A binder for this site on a bacterial BrnT family toxin faces a mixed chemical problem. Nonpolar side chains lie among acidic and basic ones across strands, helices and loops, and covering any of them means displacing water and offering something suitable in return.

Target sequence: MRITFDPTKRDKTLSERGLDFDDAALIFAGVTLEVEDTRKDYDEMRVICYGLLEGRMIVVGYTPRGADRHVFSMRKANEREQKRIAPLLKV

Starting nanobody sequence: QVQLVESGGGVVQPGRSLRLSCAASGFSVSKSYMGWYRQAPGKQRELVASIDDVFGVTNYADSVKGRFTISRDNSKNTMYLQMNSLKPEDTAVYYCATVQLEYFEVIAYWGQGTQVTVSS

Modelled complex:
Amino acid sequence: MRITFDPTKRDKTLSERGLDFDDAALIFAGVTLEVEDTRKDYDEMRVICYGLLEGRMIVVGYTPRGADRHVFSMRKANEREQKRIAPLLKV
Amino acid sequence: QVQLVESGGGVVQPGRSLRLSCAASGFSVSKSYMGWYRQAPGKQRELVASIDDVFGVTNYADSVKGRFTISRDNSKNTMYLQMNSLKPEDTAVYYCATVQLEYFEVIAYWGQGTQVTVSS
């Protein structure tokens, strides 16, 4: 499975949040919880993925494109999400 | 409303098999994350097996790989856990769980649990 992304979005997220879109592959290789984002009629399917990076809960937004995952967002899970989702992830 | 009901637990001898069922209502098992979790006395609840709602990718705890199989039957809206070659360390309450995206929140739902006891 290959990761793709907009380089401008990647650089901005890395500089502002310290999270590198390339590291999404490490998150996807671990235990994850994924939910399709149906809040809007997006042009493409969007997925909200909760997983772990170095023990921290990270939320990855991606669009599936064939065998690839196009990452468009990466952020730390907030305290509320961590409490709700941590029991569902092996931590 | 979302509801999960586990069944199929029991007392079995080591080496035997059990099949757990998680009957779901209020959502489609084919369009949702579904997971099996277990909790032994004095231990934290741990993931056993899961299947995601996007690609149907399965994940297993290392301790059960090759022995347990998660599956779902969309026509019955039911998830299963086939547990083969059971060991005393598999003794636990087994829970099924799902998550739903409701408005702007991801909400977790849990079943009530079914006891599995593996002893001679």
């Amino acid at each position: 499975m290959r990761i793709t992304f907009d380089p401008t979005k990647r650089d901005k997220t890395l500089s502002e949040r310290g999270l590198d879109f390339d590291d999404a592959a490490l998150i996807f290789a671990g235990v994850t919880l994924e939910v399709e984002d149906t809040r809007k009629d997006y042009d493409e399917m969007r997925v909200i993925c909760y997983g772990l990076l170095e023990g921290r809960m990270i939320v990855v937004g991606y669009t599936p494109r064939g065998a690839d995952r196009h990452v468009f967002s990466m952020r730390k899970a907030n305290e509320r999400e961590q409490k709700r989702i941590a029991p569902l992830l092996k931590v | 409303q979302v509801q999960l009901v586990e069944s199929g637990g029991g007392v079995v001898q080591p080496g035997r098999s059990l099949r757990l069922s998680c009957a779901a209502s209020g959502f489609s098992v084919s369009k949702s994350y579904m997971g099996w979790y277990r909790q032994a006395p004095g231990k934290q609840r741990e993931l056993v097996a899961s299947i995601d709602d996007v690609f149907g990718v399965t994940n297993y705890a290392d301790s059960v790989k090759g022995r347990f199989t998660i599956s779902r039957d969309n026509s019955k809206n039911t998830m299963y856990l086939q547990m083969n070659s059971l060991k005393p360390e598999d003794t636990a309450v087994y829970y099924c769980a799902t998550v739903q995206l409701e408005y702007f929140e991801v909400i977790a739902y849990w079943g009530q649990g079914t006891q599995v006891t593996v002893s001679s």

Every structure was predicted, and every verdict on binding was computed from those models rather than measured. Each candidate carried one mutation and was ranked against the baseline, meaning the best design up to that point. All mutations were in the binder, whose binding loops are called CDR1, CDR2 and CDR3. Numbering runs sequentially along each chain and follows no antibody scheme.

## Candidate 1: V99W

V99W, in CDR3, left the binder's predicted hold on the target looser than the baseline's. A small branched side chain became the largest aromatic one. Neither version could be placed reliably on the target, so no contact explained the loss, and valine stayed.

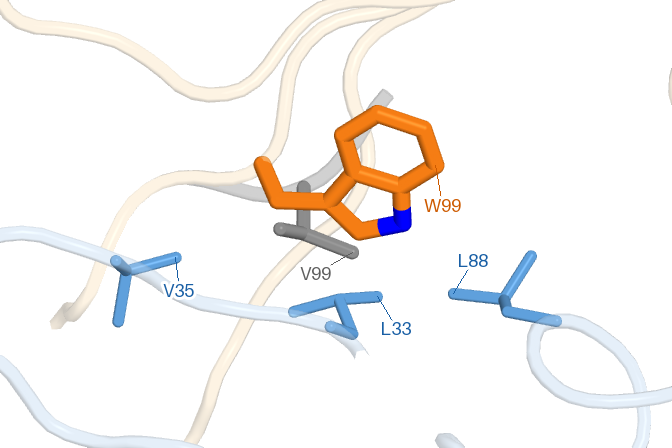
V99W is shown with the old side chain in gray, the new one in orange, and target residues L33, V35 and L88 in blue. Each close-up shows one of several predicted models, with close polar atoms joined by dashes; the text follows the consensus of the predictions, so the two can differ.

## Candidate 2: L101D

With L101D in CDR3, affinity for the target was expected to decrease. The binding geometry was uncertain before and after. Exchanging a nonpolar side chain for a carboxylate may have made this part of the loop costlier to take out of water. Leucine was retained.

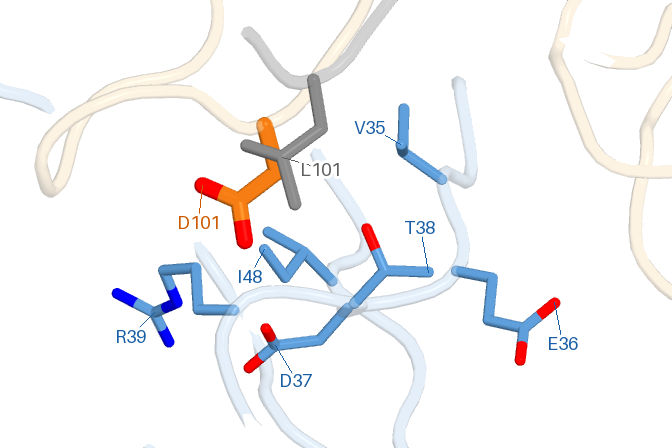
L101D is shown with target residues V35 through R39 and I48.

## Candidate 3: Y33L

Y33L, in CDR1, appeared to impair predicted binding. Leucine preserved hydrophobic character but gave up the flat ring and its hydroxyl. Without a trustworthy placement for either design, it was unclear which loss mattered, and the mutation was dropped.

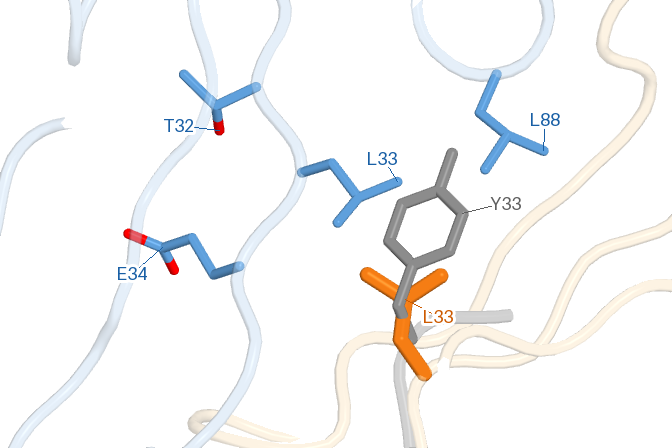
Y33L is shown with target residues T32, L33, E34 and L88.

## Candidate 4: V106F

The binder was changed by V106F in CDR3, and modelled binding suffered. Both residues are nonpolar, which suggested a problem of size or shape, although neither complex was defined well enough to show one. The baseline kept its valine.

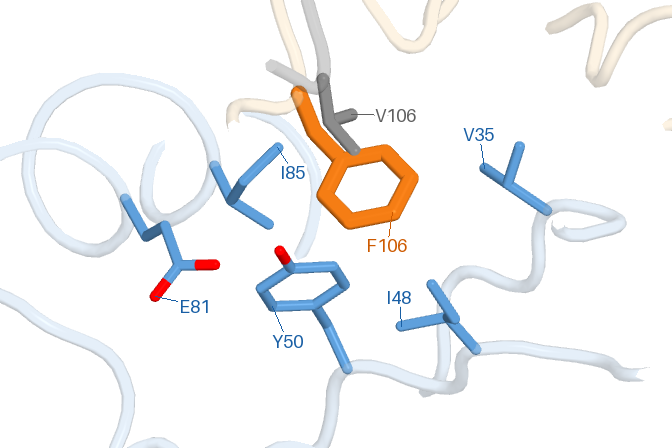
V106F is shown with target residues V35, I48, Y50, E81 and I85.

## Candidate 5: V106L

V106L was a probable wash for predicted binding. Contacts again could not be assigned, but this CDR3 position seemed to accept a modestly larger aliphatic side chain more readily than a ring. The baseline was unchanged.

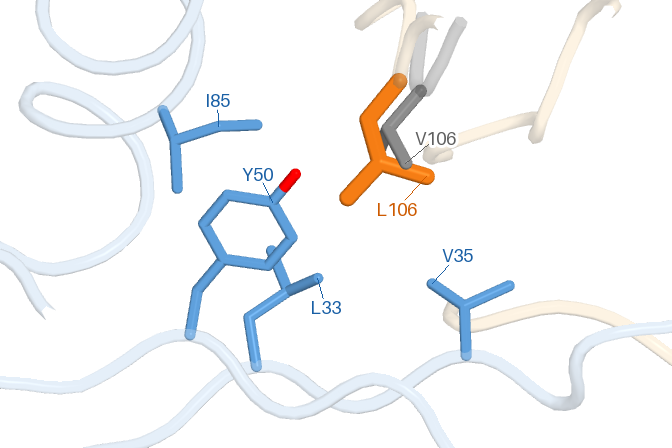
V106L is shown with target residues L33, V35, Y50 and I85.

## Candidate 6: Y103E

The Y103E variant's computed affinity stayed about level with the baseline. Neither model settled into a dependable pose. That an acid could replace an aromatic residue hinted that this CDR3 side chain contributed little in this background, and tyrosine remained.

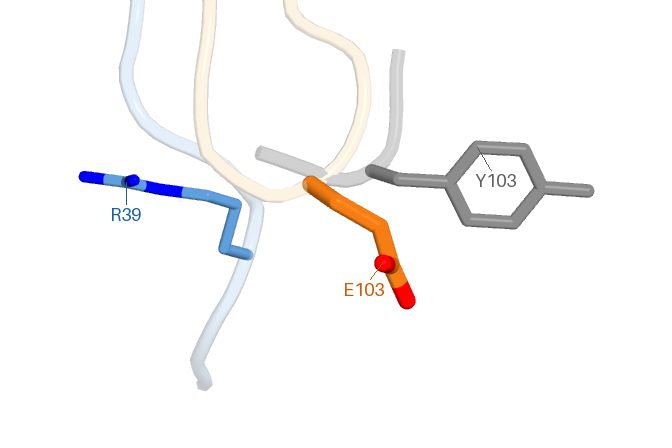
Y103E is shown with target residue R39.

## Candidate 7: F104W

F104W left the predicted hold on the target much as it was. Enlarging this CDR3 ring brought no evident benefit or penalty, and the position of either ring against the target was uncertain. The mutation was not carried forward.

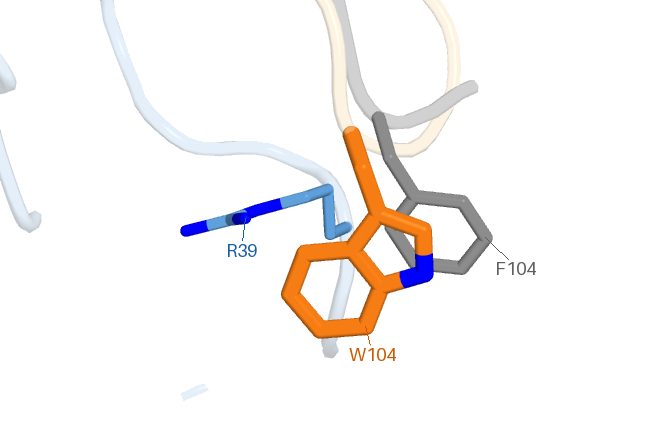
F104W is shown with target residue R39.

## Candidate 8: V106W

With V106W, affinity was predicted to fall. No reliable contacts were available for either design, but tryptophan echoed phenylalanine at this CDR3 position, strengthening the inference that aromatic bulk fitted poorly. Valine stayed in place.

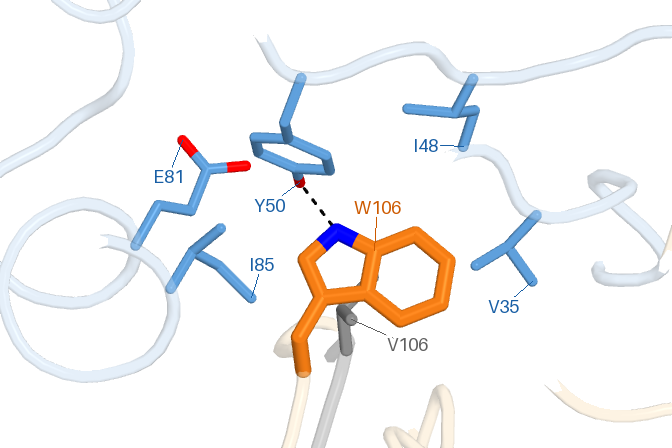
V106W is shown with target residues V35, I48, Y50, E81 and I85.

## Candidate 9: V99D

V99D appeared to weaken modelled binding and was set aside. Aspartate is close to valine in size, so bulk alone could not account for this CDR3 position's sensitivity. Nonpolar character may also have mattered, though both placements were too doubtful to confirm it.

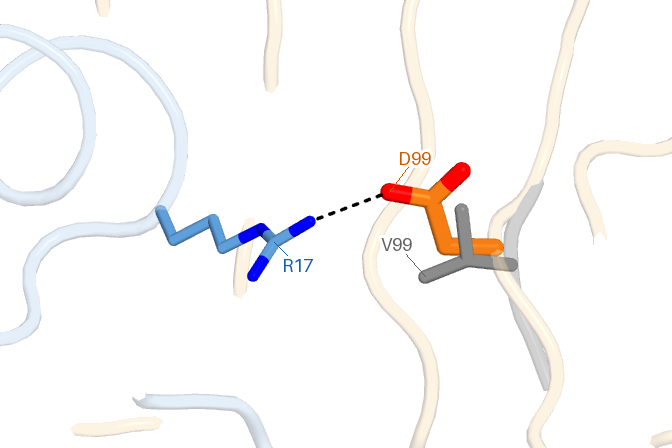
V99D is shown with target residue R17, with the old binder laid onto the new pose.

## Candidate 10: V99Y

The binder received V99Y, and what followed was a predicted impairment. The interface was unresolved with either residue. Since tryptophan, aspartate and tyrosine all ranked below the retained valine, the simplest reading was a preference for a compact, nonpolar side chain.

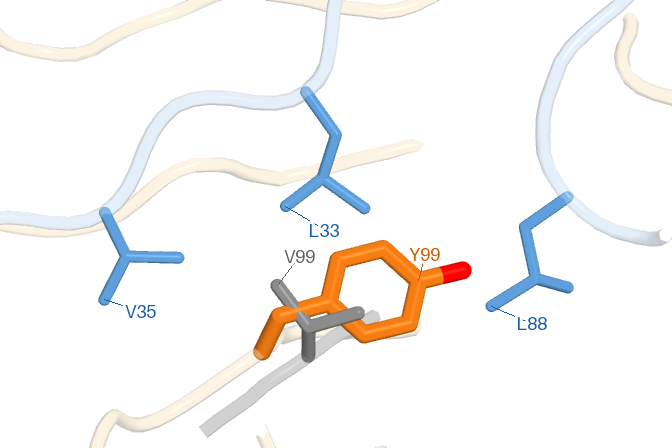
V99Y is shown with target residues L33, V35 and L88.

## Candidate 11: F55I

F55I, in CDR2, amounted to a probable draw in computed binding. The baseline had no dependable pose, whereas the variant's isoleucine rested against target E34. An identifiable contact did not translate into a better rank, so phenylalanine was kept.

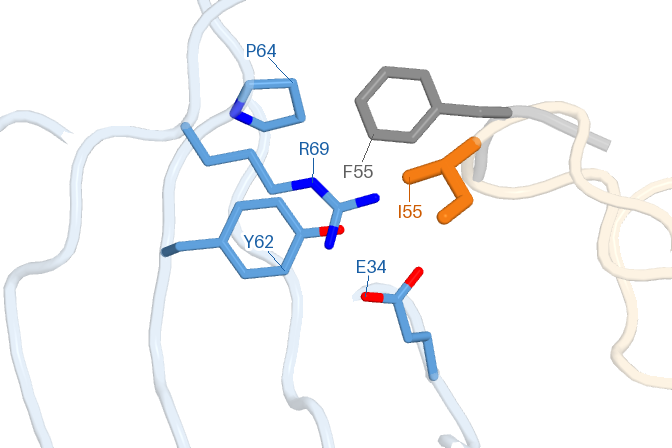
F55I is shown with target residues E34, Y62, P64 and R69.

## Candidate 12: N59I

The N59I variant's predicted affinity remained close to the baseline's. A polar amide in CDR2 became a branched hydrocarbon, with no secure picture of what either touched. Added hydrophobicity offered no apparent advantage, and asparagine stayed.

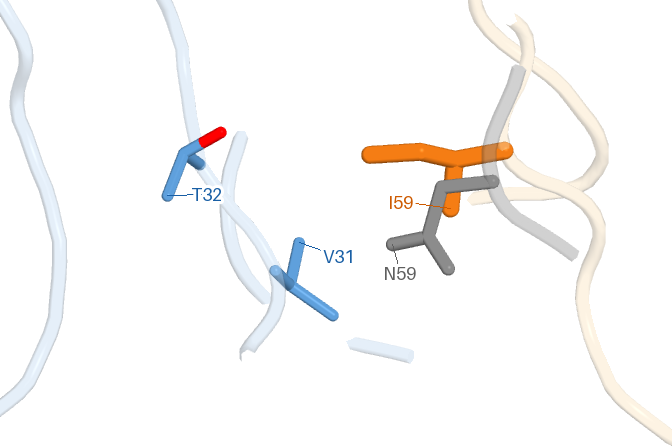
N59I is shown with target residues V31 and T32.

## Candidate 13: V54K

V54K left the binder's modelled grip essentially unchanged. The original CDR2 valine could not be placed with confidence, while the lysine lay against target E36 and M45 and formed a salt bridge with E36. The cost of stripping water from both charges may have offset their attraction. Lysine was not adopted.

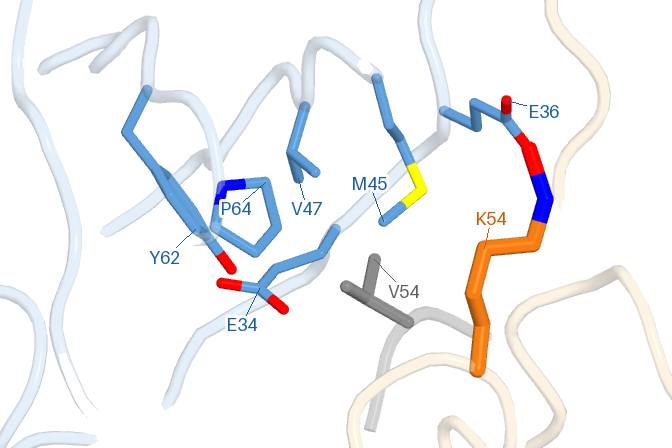
V54K is shown with target residues E34, E36, M45, V47, Y62 and P64.

## Candidate 14: D52T

With D52T in CDR2, affinity was predicted to increase greatly. The aspartate version had lacked a reliable pose, but the threonine sat against E34 on a target strand. An aspartate in that spot would bring two negative charges together, so a small neutral residue plausibly removed a repulsion that had hindered docking. This candidate became the baseline.

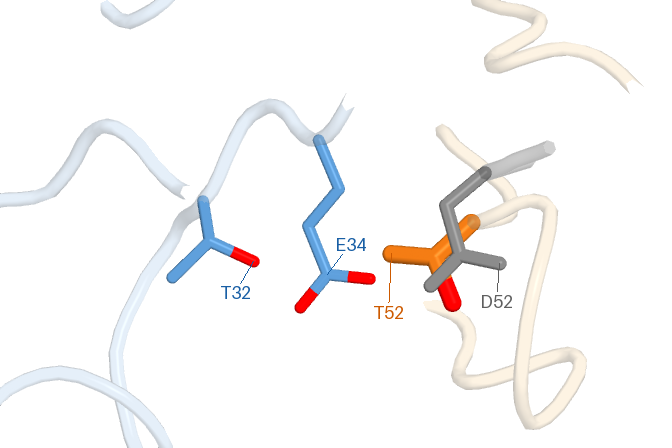
D52T is shown with target residues T32 and E34.

## Candidate 15: A108P

A108P, in CDR3, appeared to improve predicted binding. Alanine had touched target L88, and proline kept that contact while also reaching R84 in the same helical region. Its neighbors shifted too: binder I107 gained contact with R84, and binder V106 exchanged target I85 for V35.

Proline restricts the backbone and adds a nonpolar ring, so the gain may have reflected loop shape as well as direct packing. A108P joined D52T in the baseline.

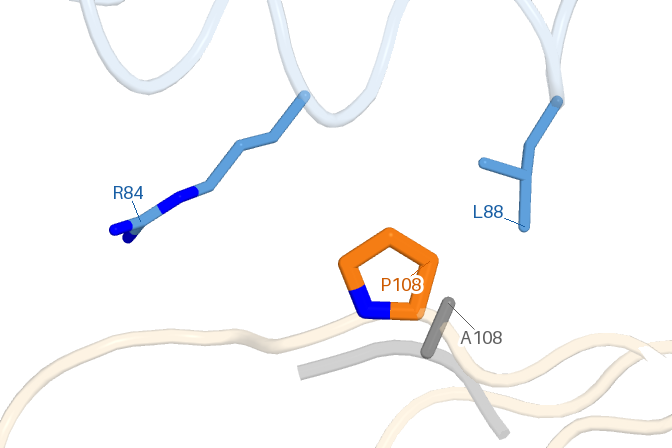
A108P is shown with target residues R84 and L88.

## Candidate 16: F104L

The binder was altered by F104L, with no net effect on computed binding. Phenylalanine and leucine both leaned on R39 in a target loop, suggesting that this CDR3 contact did not require an aromatic ring. The baseline kept phenylalanine.

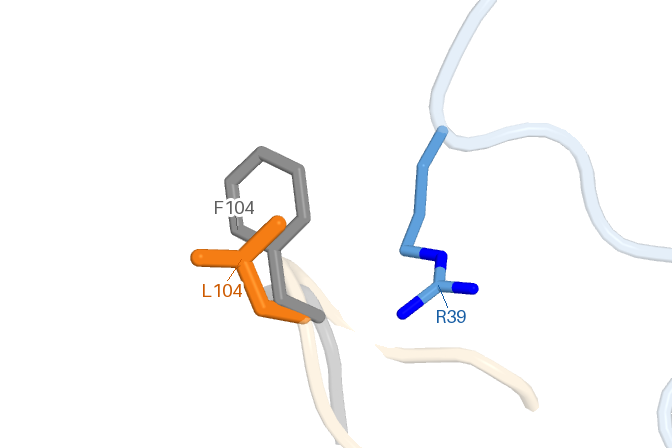
F104L is shown with target residue R39.

## Candidate 17: F104H

F104H came out as a probable wash in the predictions. Where phenylalanine had packed against target R39, the smaller, more polar histidine only grazed it. The contact could evidently fade at little cost, which implied a minor role. Histidine was not carried forward.

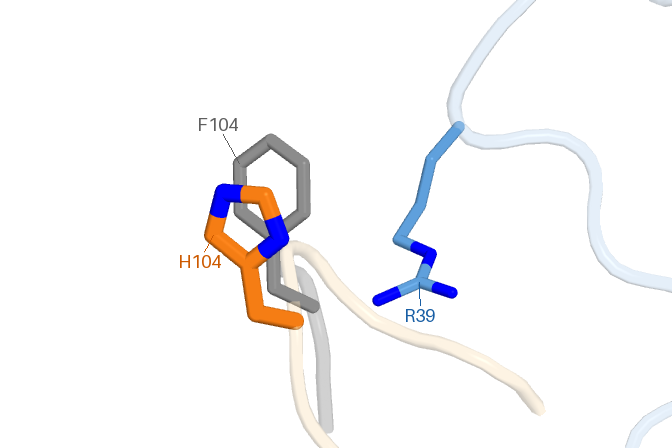
F104H is shown with target residue R39.

## Candidate 18: D53S

The D53S variant's predicted affinity rose above the baseline. The CDR2 aspartate had held its negative charge close to target E34, whereas serine made a hydrogen bond to that residue. A hydroxyl can donate to a carboxylate, so the mutation probably turned a repulsion into an attraction, though the two contributions could not be separated. D53S entered the baseline.

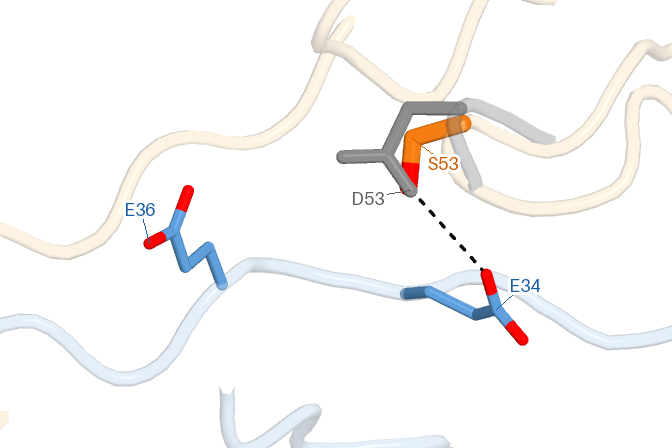
D53S is shown with target residues E34 and E36.

## Candidate 19: V106Y

V106Y left the predicted hold far looser than the baseline's. Tyrosine preserved valine's packing against target V35 and Y50 and added a hydrogen bond to the backbone of target E36, but binder L101 lost its contact with target D37.

As with phenylalanine and tryptophan here, the ring may have been hard to accommodate, disturbing CDR3 by more than a hydrogen bond could repay. Valine was retained.

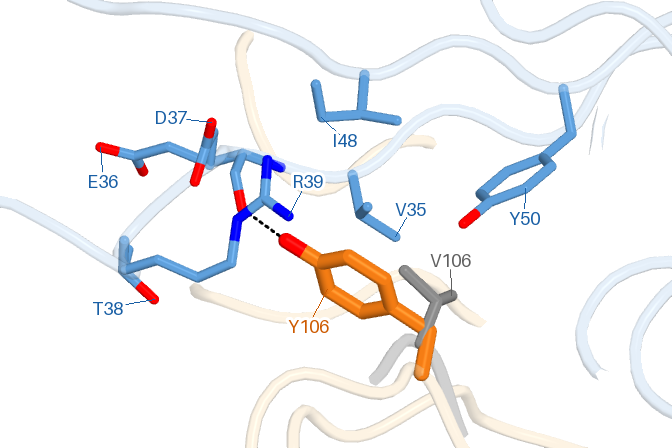
V106Y is shown with target residues V35 through R39, I48 and Y50.

## The resulting design

The best design was D52T+D53S+A108P, which ranked far above the start in predicted binding and had a confidently modelled interface.

Final sequence: QVQLVESGGGVVQPGRSLRLSCAASGFSVSKSYMGWYRQAPGKQRELVASITSVFGVTNYADSVKGRFTISRDNSKNTMYLQMNSLKPEDTAVYYCATVQLEYFEVIPYWGQGTQVTVSS

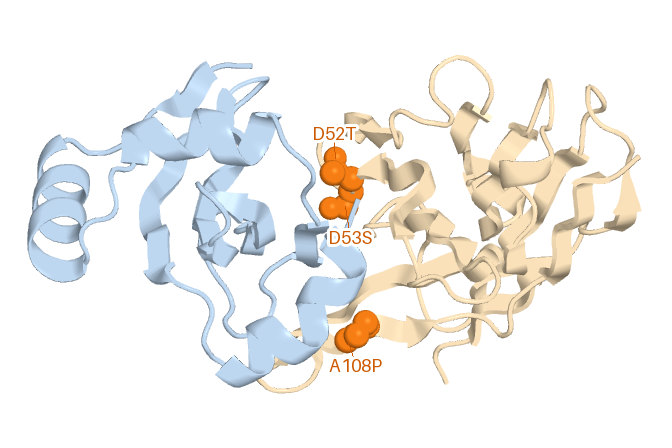
The whole final complex is shown with the target in pale blue, the binder in pale orange, and the side chains from D52T+D53S+A108P as orange spheres.

## What the target wants from a binder

The predictions most clearly favored small, neutral, hydroxyl-bearing residues at binder positions 52 and 53, facing target E34. Beside them, binder V54 covered target M45, V47 and P64, while binder F55 lay against M1, Y62, P64, A67 and R69, and binder N59 met V31. Mutations at 54, 55 and 59 made little difference, but they were tested only before D52T, so that tolerance may not carry over.

Along the target's strand, the models preferred nonpolar packing with limits on size. Binder Y33 and V99 both met target L33, with tyrosine favored over leucine at 33 and compact valine over every alternative tried at 99. Binder L101 spanned target V35, D37 and R39, and binder V106 fitted against V35 and Y50. Position 104 was permissive.

On the helical side, proline was favored at binder position 108, against target R84 and L88, with binder I107 also touching R84. Binder E105 formed salt bridges with target R80 and R84. The framework took part as well: Y37 and W110 packed against target L88, Y37 also hydrogen-bonded to its backbone, and Q44 and the L47 backbone hydrogen-bonded to target K90. E105, I107 and these framework residues were never varied, so their importance rested on modelled contacts alone.

The predictions argued against aspartate at 52, 53, 99 or 101, and against aromatic rings at 99 or 106. They favored a binder that met target E34 with neutral polar groups and kept aliphatic side chains where CDR3 lay against L33 and V35.